Client: The target is an XRE family transcriptional regulator from Eubacterium, possibly just one domain of it.

Target sequence: MDIRERIRLIRKDQGLKQKDFGEKLGVTDAAISRIESGQRGVTDQMKKSICTLFNINLEWLEHGTGDMYNRFSEEKRLGSYLGRIGSRKYPQLERIIMYYFNLSEEGQKVVDNFIDLIVKEEDQSK

Starting minibinder: DKMQKIINIADDVANAGLDGKDVDEIDLDLTDLDDSDVGLISIFAKIILIAESGGKISAQEALDYQKKQYRRLLKIVRELNQ

Modelled complex:
């Protein structure tokens, strides 16, 4: 599976038509069709936009390694503490989320373990 | 609103960490918060501290600092809610 097939997979997993996918990325449906068919290359700017907008793991997008989505979407981690609707209301929260995704794998693991510790503490205090 | 208060406190705690201070050394309004709010504050502060340290503080050092502050904040919040 190459990058163009992975981009198609992202679009389909999001339930989006090429037009709607293009709108979110600031390009036309024709541009999306050309990318998915291999008639147009995928720029670094496009990769960054896809990863930011859909929470896609860059390593998975570029090389097919690891999980499709970043660990931010995992149920018991940062996502479960942020709730479903709060992040877009608070621009500073988006900055914190981007900080987390820019941490090293070791740094993210340390934060994830800290989240697990806090969740266990809250459960035991019930 | 509460989320903005949580974010502001997290930023203050992270700045205290950059300055080598404990949360007891800064003025924080911890009223109307519960245990989960303290958890969010601590998670956000840890992420900010690591990101803004410019490589001066390792993830492990930030973890050790934040565990200490989390316990202090939790104690204060629980005392305020009694």
């Amino acid at each position: 599976m190459d990058i163009r097939e992975r981009i198609r997979l992202i679009r389909k997993d999001q339930g989006l038509k090429q037009k709607d996918f293009g709108e979110k990325l600031g390009v036309t449906d024709a541009a999306i069709s050309r990318i998915e068919s291999g008639q147009r290359g995928v720029t670094d700017q496009m990769k960054k936009s896809i990863c930011t907008l859909f929470n896609i793991n860059l390593e998975w997008l570029e090389h097919g390694t690891g999980d499709m989505y970043n660990r931010f979407s995992e149920e018991k981690r940062l996502g479960s503490y942020l709730g479903r609707i709060g992040s877009r209301k608070y621009p500073q929260l988006e900055r914190i989320i981007m900080y987390y995704f820019n941490l090293s794998e070791e740094g993210q693991k340390v934060v994830d373990n800290f989240i697990d510790l806090i969740v266990k503490e809250e459960d035991q205090s019930k | 609103d509460k989320m903005q208060k949580i974010i502001n406190i997290a930023d203050d705690v992270a700045n205290a960490g950059l300055d080598g201070k404990d949360v007891d050394e800064i003025d924080l309004d911890l009223t109307d918060l519960d245990d989960s709010d303290v958890g969010l504050i601590s998670i956000f502060a840890k992420i900010i501290l690591i990101a803004e340290s410019g490589g001066k503080i390792s993830a492990q050092e930030a973890l050790d600092y934040q565990k200490k502050q989390y316990r202090r904040l939790l104690k204060i919040v629980r005392e305020l809610n009694q």

Consultant: All structures and changes in binding here are computed predictions, not measurements.

Client: What does Glu52 to Tyr do in the binder's second helix?

Consultant: Glu52 has no dependable contacts, as the starting design has no reliable placement on the target. The mutation is predicted to diminish binding. The placement stays uncertain, so contacts cannot explain why.

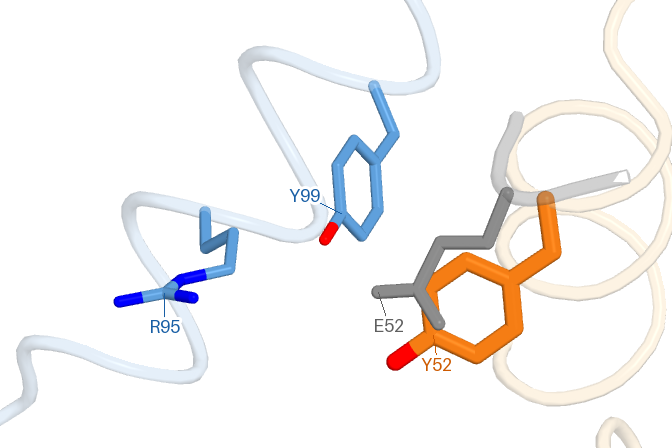
Binder Glu52 to Tyr with target Arg95 and Tyr99, showing the old side chain in gray, the new in orange and target residues in blue. Here and below, any dashes link polar atoms that lie close in one sampled model; only those that persist from model to model count as bonds in the text.

Client: What about Ile43 to Thr with Ile48 to Lys, in that same helix?

Consultant: Neither isoleucine has a partner we can trust yet. The pair is predicted to diminish binding, again without a settled pose. Losing hydrophobic surface may hurt, but neither mutation can be singled out.

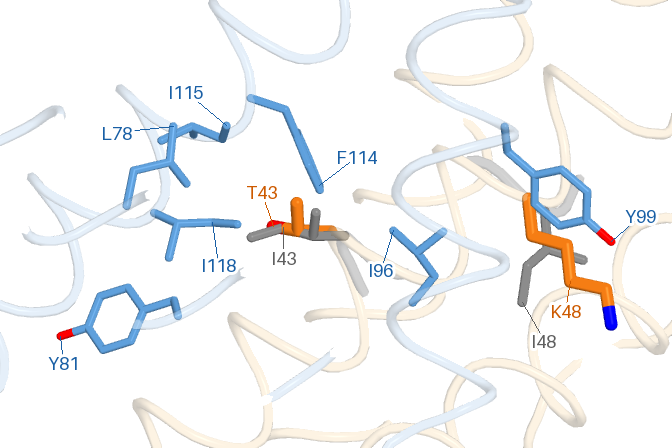
Binder Ile43 to Thr and Ile48 to Lys, with target residues including Ile96, Tyr99, Phe114 and Ile118.

Client: And Leu63 to Glu, in the third helix?

Consultant: Leu63 likewise has no established contacts. This mutation is predicted to boost binding greatly, and the candidate becomes the working design. The binder now has a credible pose, though Glu63 only grazes target Val110, too little to explain the gain.

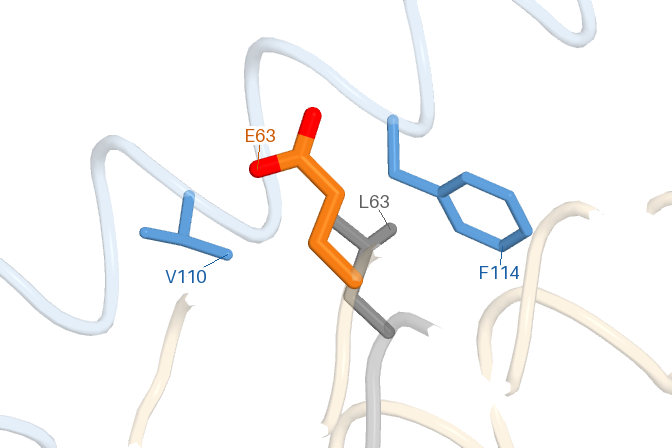
Binder Leu63 to Glu, with target Val110 and Phe114.

Client: How does Arg71 to Leu fare, further along that helix?

Consultant: Arg71 makes no consistent contact with the target. Predicted binding is about the same, so the working design stands. Leu71 finds no partner either, which probably explains the indifference, although binder Glu52 loses a salt bridge to target Arg95.

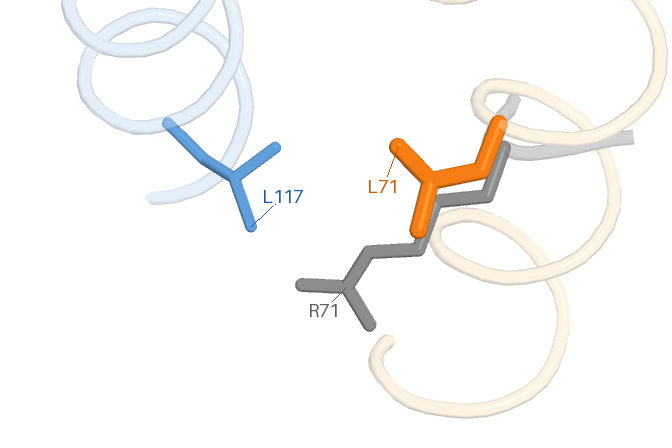
Binder Arg71 to Leu, with target Leu117.

Client: What happens with Lys46 to Leu, in the second helix?

Consultant: Lys46 lies against target Val110, Val111 and Phe114. The swap is predicted to boost binding and joins the working design. Leu46 keeps Val111 and Phe114, and plausibly suits this oily patch because it brings no charge to bury. Elsewhere, binder Asp1 and Ile7 gain contact with target Tyr90, while binder Met3 and Leu40 lose target Leu93 and Tyr81, respectively.

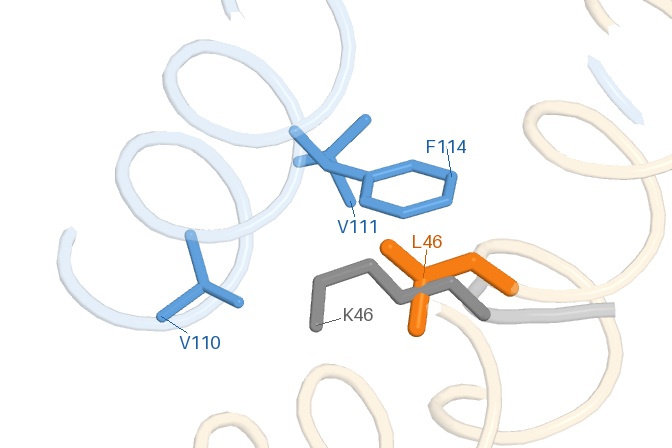
Binder Lys46 to Leu, with target Val110, Val111 and Phe114.

Client: And Met3 to Phe with Ile7 to Leu, in the first helix?

Consultant: Met3 touches target Tyr90, and Ile7 touches target Tyr90, Gln92 and Leu93. Together the mutations are predicted to boost binding, and both are carried forward. Phe3 reaches Leu93 as well as Tyr90, Leu7 keeps the same partners, and binder Asn8 gains a hydrogen bond to Gln92. Snugger hydrophobic packing is a likely reason, though the credit belongs to the pair.

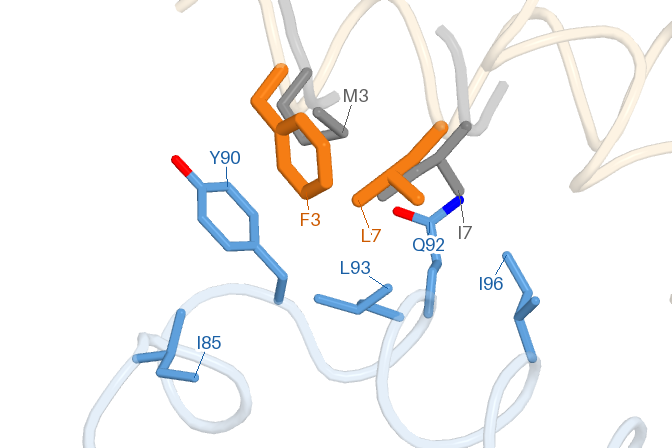
Binder Met3 to Phe and Ile7 to Leu, with target residues including Tyr90, Gln92 and Leu93.

Client: What if Glu63 goes to Asp?

Consultant: In the working design, Glu63 rests on target Val110 and Phe114. Shortening it leaves predicted binding essentially unchanged, and Glu stays. Asp63 reaches only Val110, suggesting that this position's contact with Phe114 is dispensable.

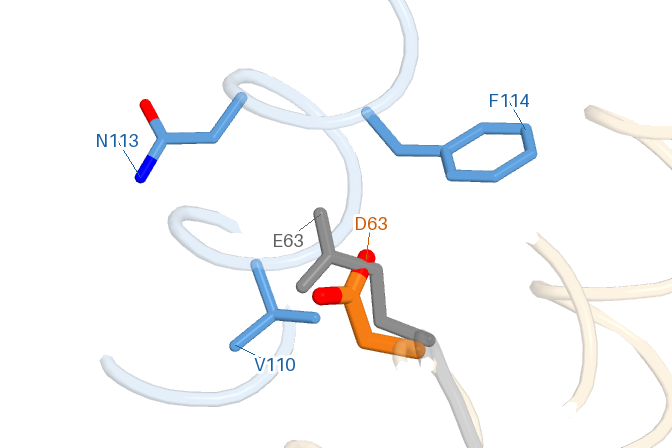
Binder Glu63 to Asp, with target Val110, Asn113 and Phe114.

Client: How about Asp11 to Trp in the first helix, with Leu74 to Lys in the third?

Consultant: Asp11 hydrogen bonds to target Gln92 and forms a salt bridge with target Arg95, while Leu74 has no regular partner. The candidate is predicted to bind about as well, and is not adopted. Trp11 lies against target Gln92, Arg95, Ile96 and Tyr99. Lys74 pairs with target Glu121, which binder Tyr70 stops touching. The gains and losses may cancel.

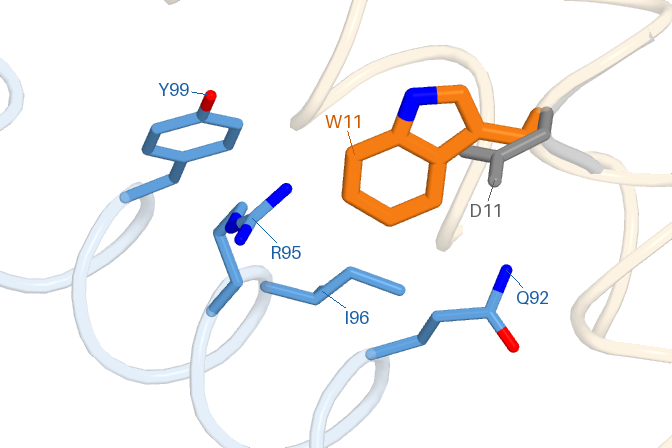
Binder Asp11 to Trp, with target Gln92, Arg95, Ile96 and Tyr99.

Client: What does Gln66 to Met do in the third helix?

Consultant: Gln66 sits against target Phe114. No real change in binding is predicted, so Gln remains. Met66 meets the same ring, and extra hydrophobicity apparently adds little here.

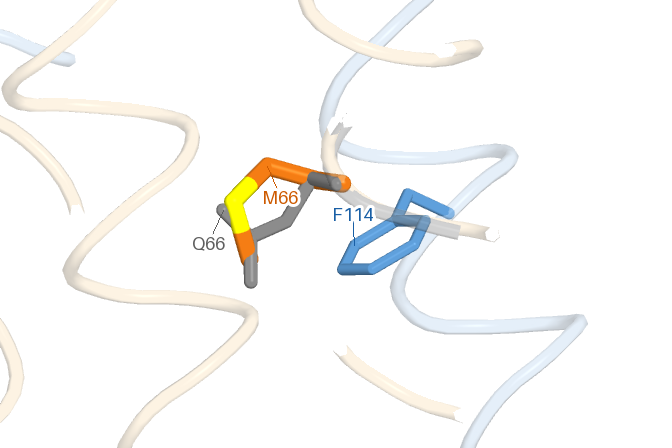
Binder Gln66 to Met, with target Phe114.

Client: And Glu63 to Phe?

Consultant: That replaces the glutamate lying on target Val110 and Phe114. Predicted binding holds level, and the working design keeps Glu. Phe63 adds target Asn113 and Leu117, but binder Lys67 loses Phe114, so the ring may partly take over a neighbor's role.

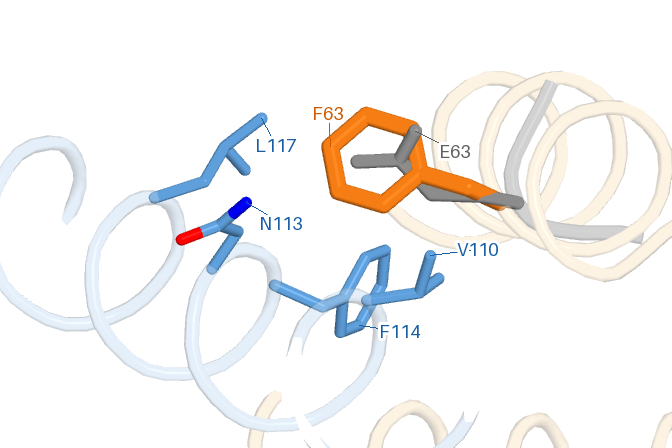
Binder Glu63 to Phe, with target Val110, Asn113, Phe114 and Leu117.

Client: What about Glu63 to Leu together with Gln66 to Glu?

Consultant: Both existing residues touch target Phe114, and Glu63 also meets target Val110. The pair is predicted to make little difference and is set aside. Both replacements keep those partners. Binder Tyr70 gains Phe114 and binder Arg78 pairs with target Glu121, while binder Ile43 and Ile48 lose Phe114 and target Tyr99, respectively. Leu63 is the starting residue, so the earlier gain does not seem to reflect a lasting need for glutamate at that position.

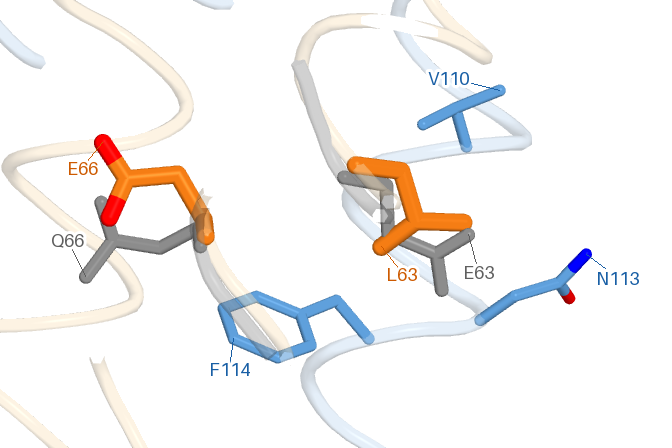
Binder Glu63 to Leu and Gln66 to Glu, with target Val110, Asn113 and Phe114.

Client: How do Phe3 to Trp and, in the second helix, Gly39 to Leu fare?

Consultant: Phe3 nestles against target Tyr90 and Leu93, and Gly39 just brushes target Ile118 and Glu122. This candidate is predicted to diminish binding sharply and is dropped. Trp3 keeps only Tyr90, Leu39 presses on target Ile118 and Val119, and binder Tyr70 loses target Glu121. Added bulk may disturb the fit at either site.

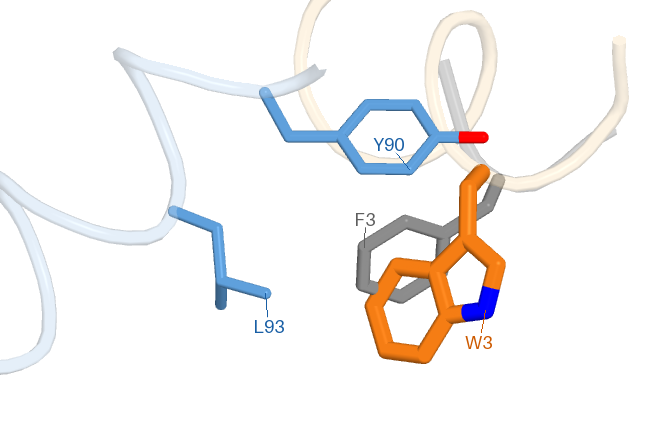
Binder Phe3 to Trp, with target Tyr90 and Leu93.

Client: What about Phe44 to Val, in the second helix?

Consultant: Phe44 covers target Leu93 and Ile96. Valine is predicted to diminish binding, so Phe stays. Val44 reaches only Ile96, binder Leu7 also loses Leu93, and binder Asp11 loses its hydrogen bond to target Gln92. The large ring probably fills space and helps seat the first helix.

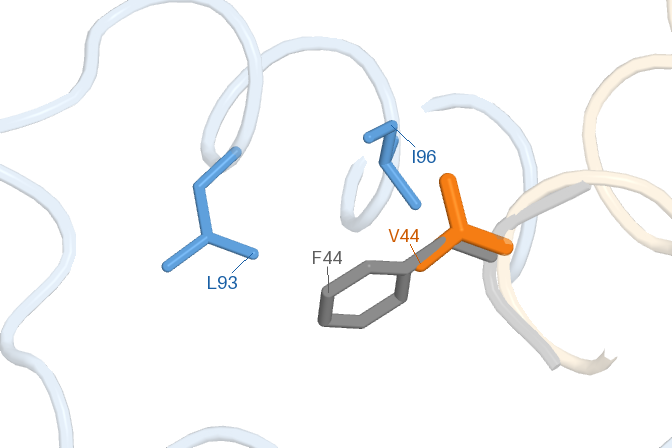
Binder Phe44 to Val, with target Leu93 and Ile96.

Client: And Asp11 to Glu?

Consultant: Asp11 bonds with target Gln92 and Arg95. Binding is predicted to stay much the same, and Asp is retained. Glu11 keeps the salt bridge to Arg95 but not the hydrogen bond to Gln92, so that bond seems to matter little by itself.

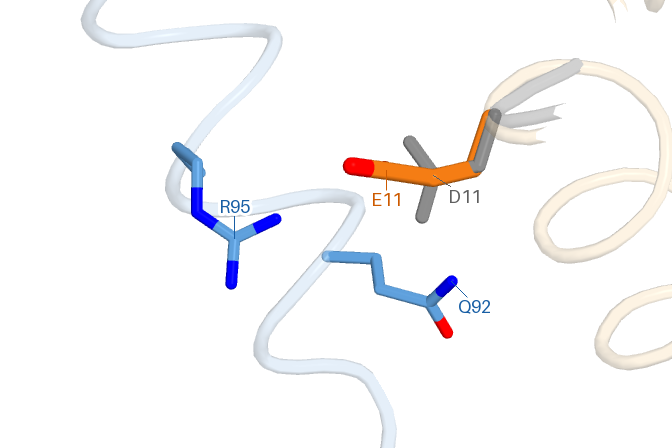
Binder Asp11 to Glu, with target Gln92 and Arg95.

Client: What does Ile47 to Val do in the second helix?

Consultant: Ile47 sits among target Ile96, Tyr99, Tyr100 and Val111. The predicted effect on binding is negligible, and the working design is unchanged. Val47 keeps all those partners, presumably because it is similarly branched and hydrophobic.

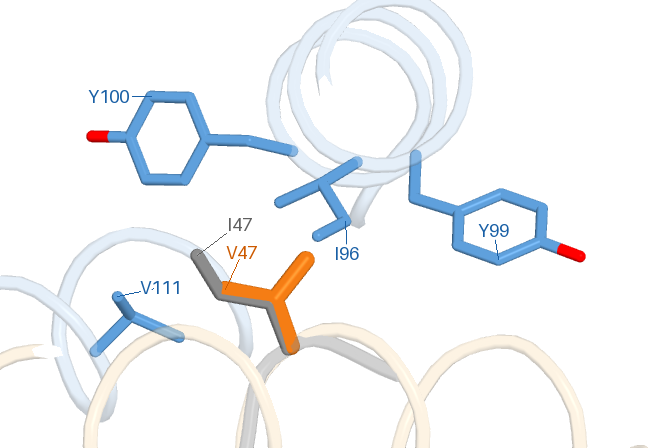
Binder Ile47 to Val, with target Ile96, Tyr99, Tyr100 and Val111.

Client: How about Ala51 to Leu, also in that helix, with Gln66 to Asn?

Consultant: Ala51 lies against target Tyr99, and Gln66 against target Phe114. The combination is predicted to diminish binding severely and is not kept. Leu51 extends to target Asn102 and Leu103 as well as Tyr99, while Asn66 scarcely reaches Phe114. Crowding at 51, lost reach at 66, or both could be responsible.

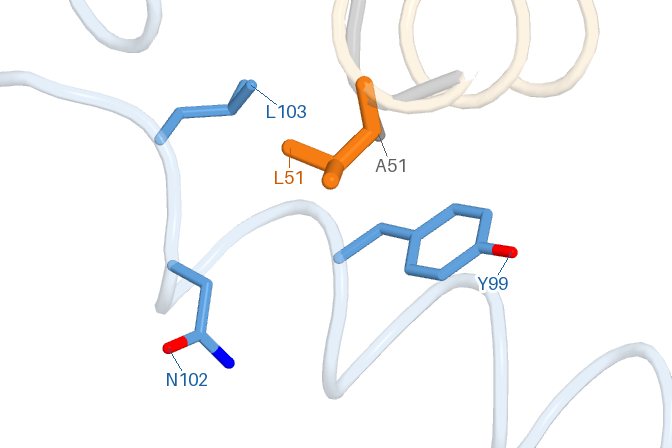
Binder Ala51 to Leu, with target Tyr99, Asn102 and Leu103.

Client: And Glu63 to Lys with Lys67 to His, in the third helix?

Consultant: Glu63 touches target Val110 and Phe114, and Lys67 touches target Phe114 and Leu117. Predicted binding is roughly unaltered, so neither is adopted. Both replacements keep those partners, and His67 adds a hydrogen bond to target Glu121. However, binder Ile43 loses target Ile118, and binder Tyr70 loses Glu121. Even reversed charge appears tolerated at 63, at least in this pairing.

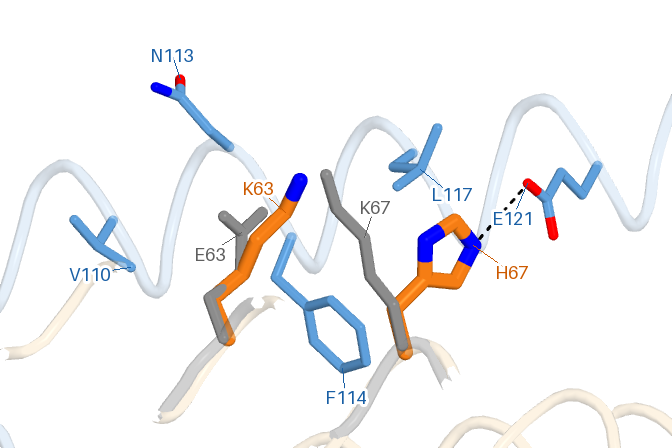
Binder Glu63 to Lys and Lys67 to His, with target Val110, Asn113, Phe114, Leu117 and Glu121.

Client: Which design comes out best overall?

Consultant: The one carrying Met3 to Phe, Ile7 to Leu, Lys46 to Leu and Leu63 to Glu. It is predicted to bind far better than the start, with a confidently modelled interface.

Final sequence: DKFQKILNIADDVANAGLDGKDVDEIDLDLTDLDDSDVGLISIFALIILIAESGGKISAQEAEDYQKKQYRRLLKIVRELNQ

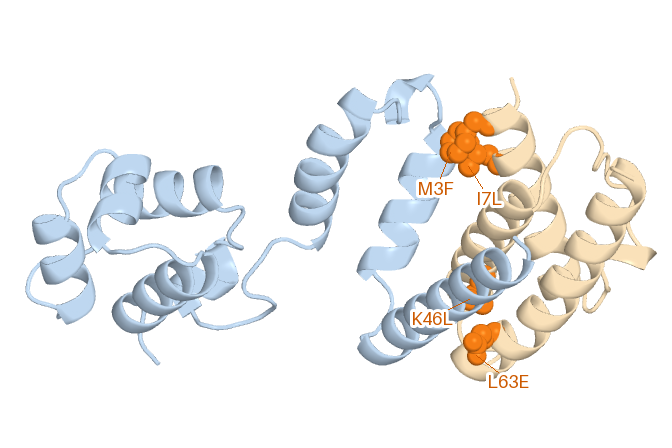
The whole final complex, with the target pale blue, the binder pale orange and side chains that differ from the start as orange spheres.

Client: So what does this target want from a binder?

Consultant: The predictions favor a hydrophobic second helix laid against the target's helices. Binder Ile43 and Leu46 meet target Phe114, Phe44 covers target Leu93 and Ile96, and Ile47 and Ile48 meet target Ile96 and Tyr99. Position 44 appears to need a large side chain, 46 prefers Leu to Lys, and 47 accepts Ile or Val.

In the first helix, the predictions favor Phe3 with Leu7 against target Tyr90 and Leu93. Beside them, binder Gln4, Asn8 and Asp11 hydrogen bond to target Gln92, and either Asp or Glu at 11 pairs with target Arg95. In the third helix, binder residues 63, 66, 67 and 70 cover target Val110, Phe114, Leu117 and Ile118 between them. Once the pose is established, 63 accepts varied side chains, and 66 takes Gln or Met.

The predictions argue against shrinking Phe44 and, less clearly since the pose was uncertain, against Tyr at 52 or polar residues at 43 and 48 together. They most strongly disfavor Trp3 with Leu39, and Leu51 with Asn66, so keeping Gly39 and Ala51 small is the cautious choice.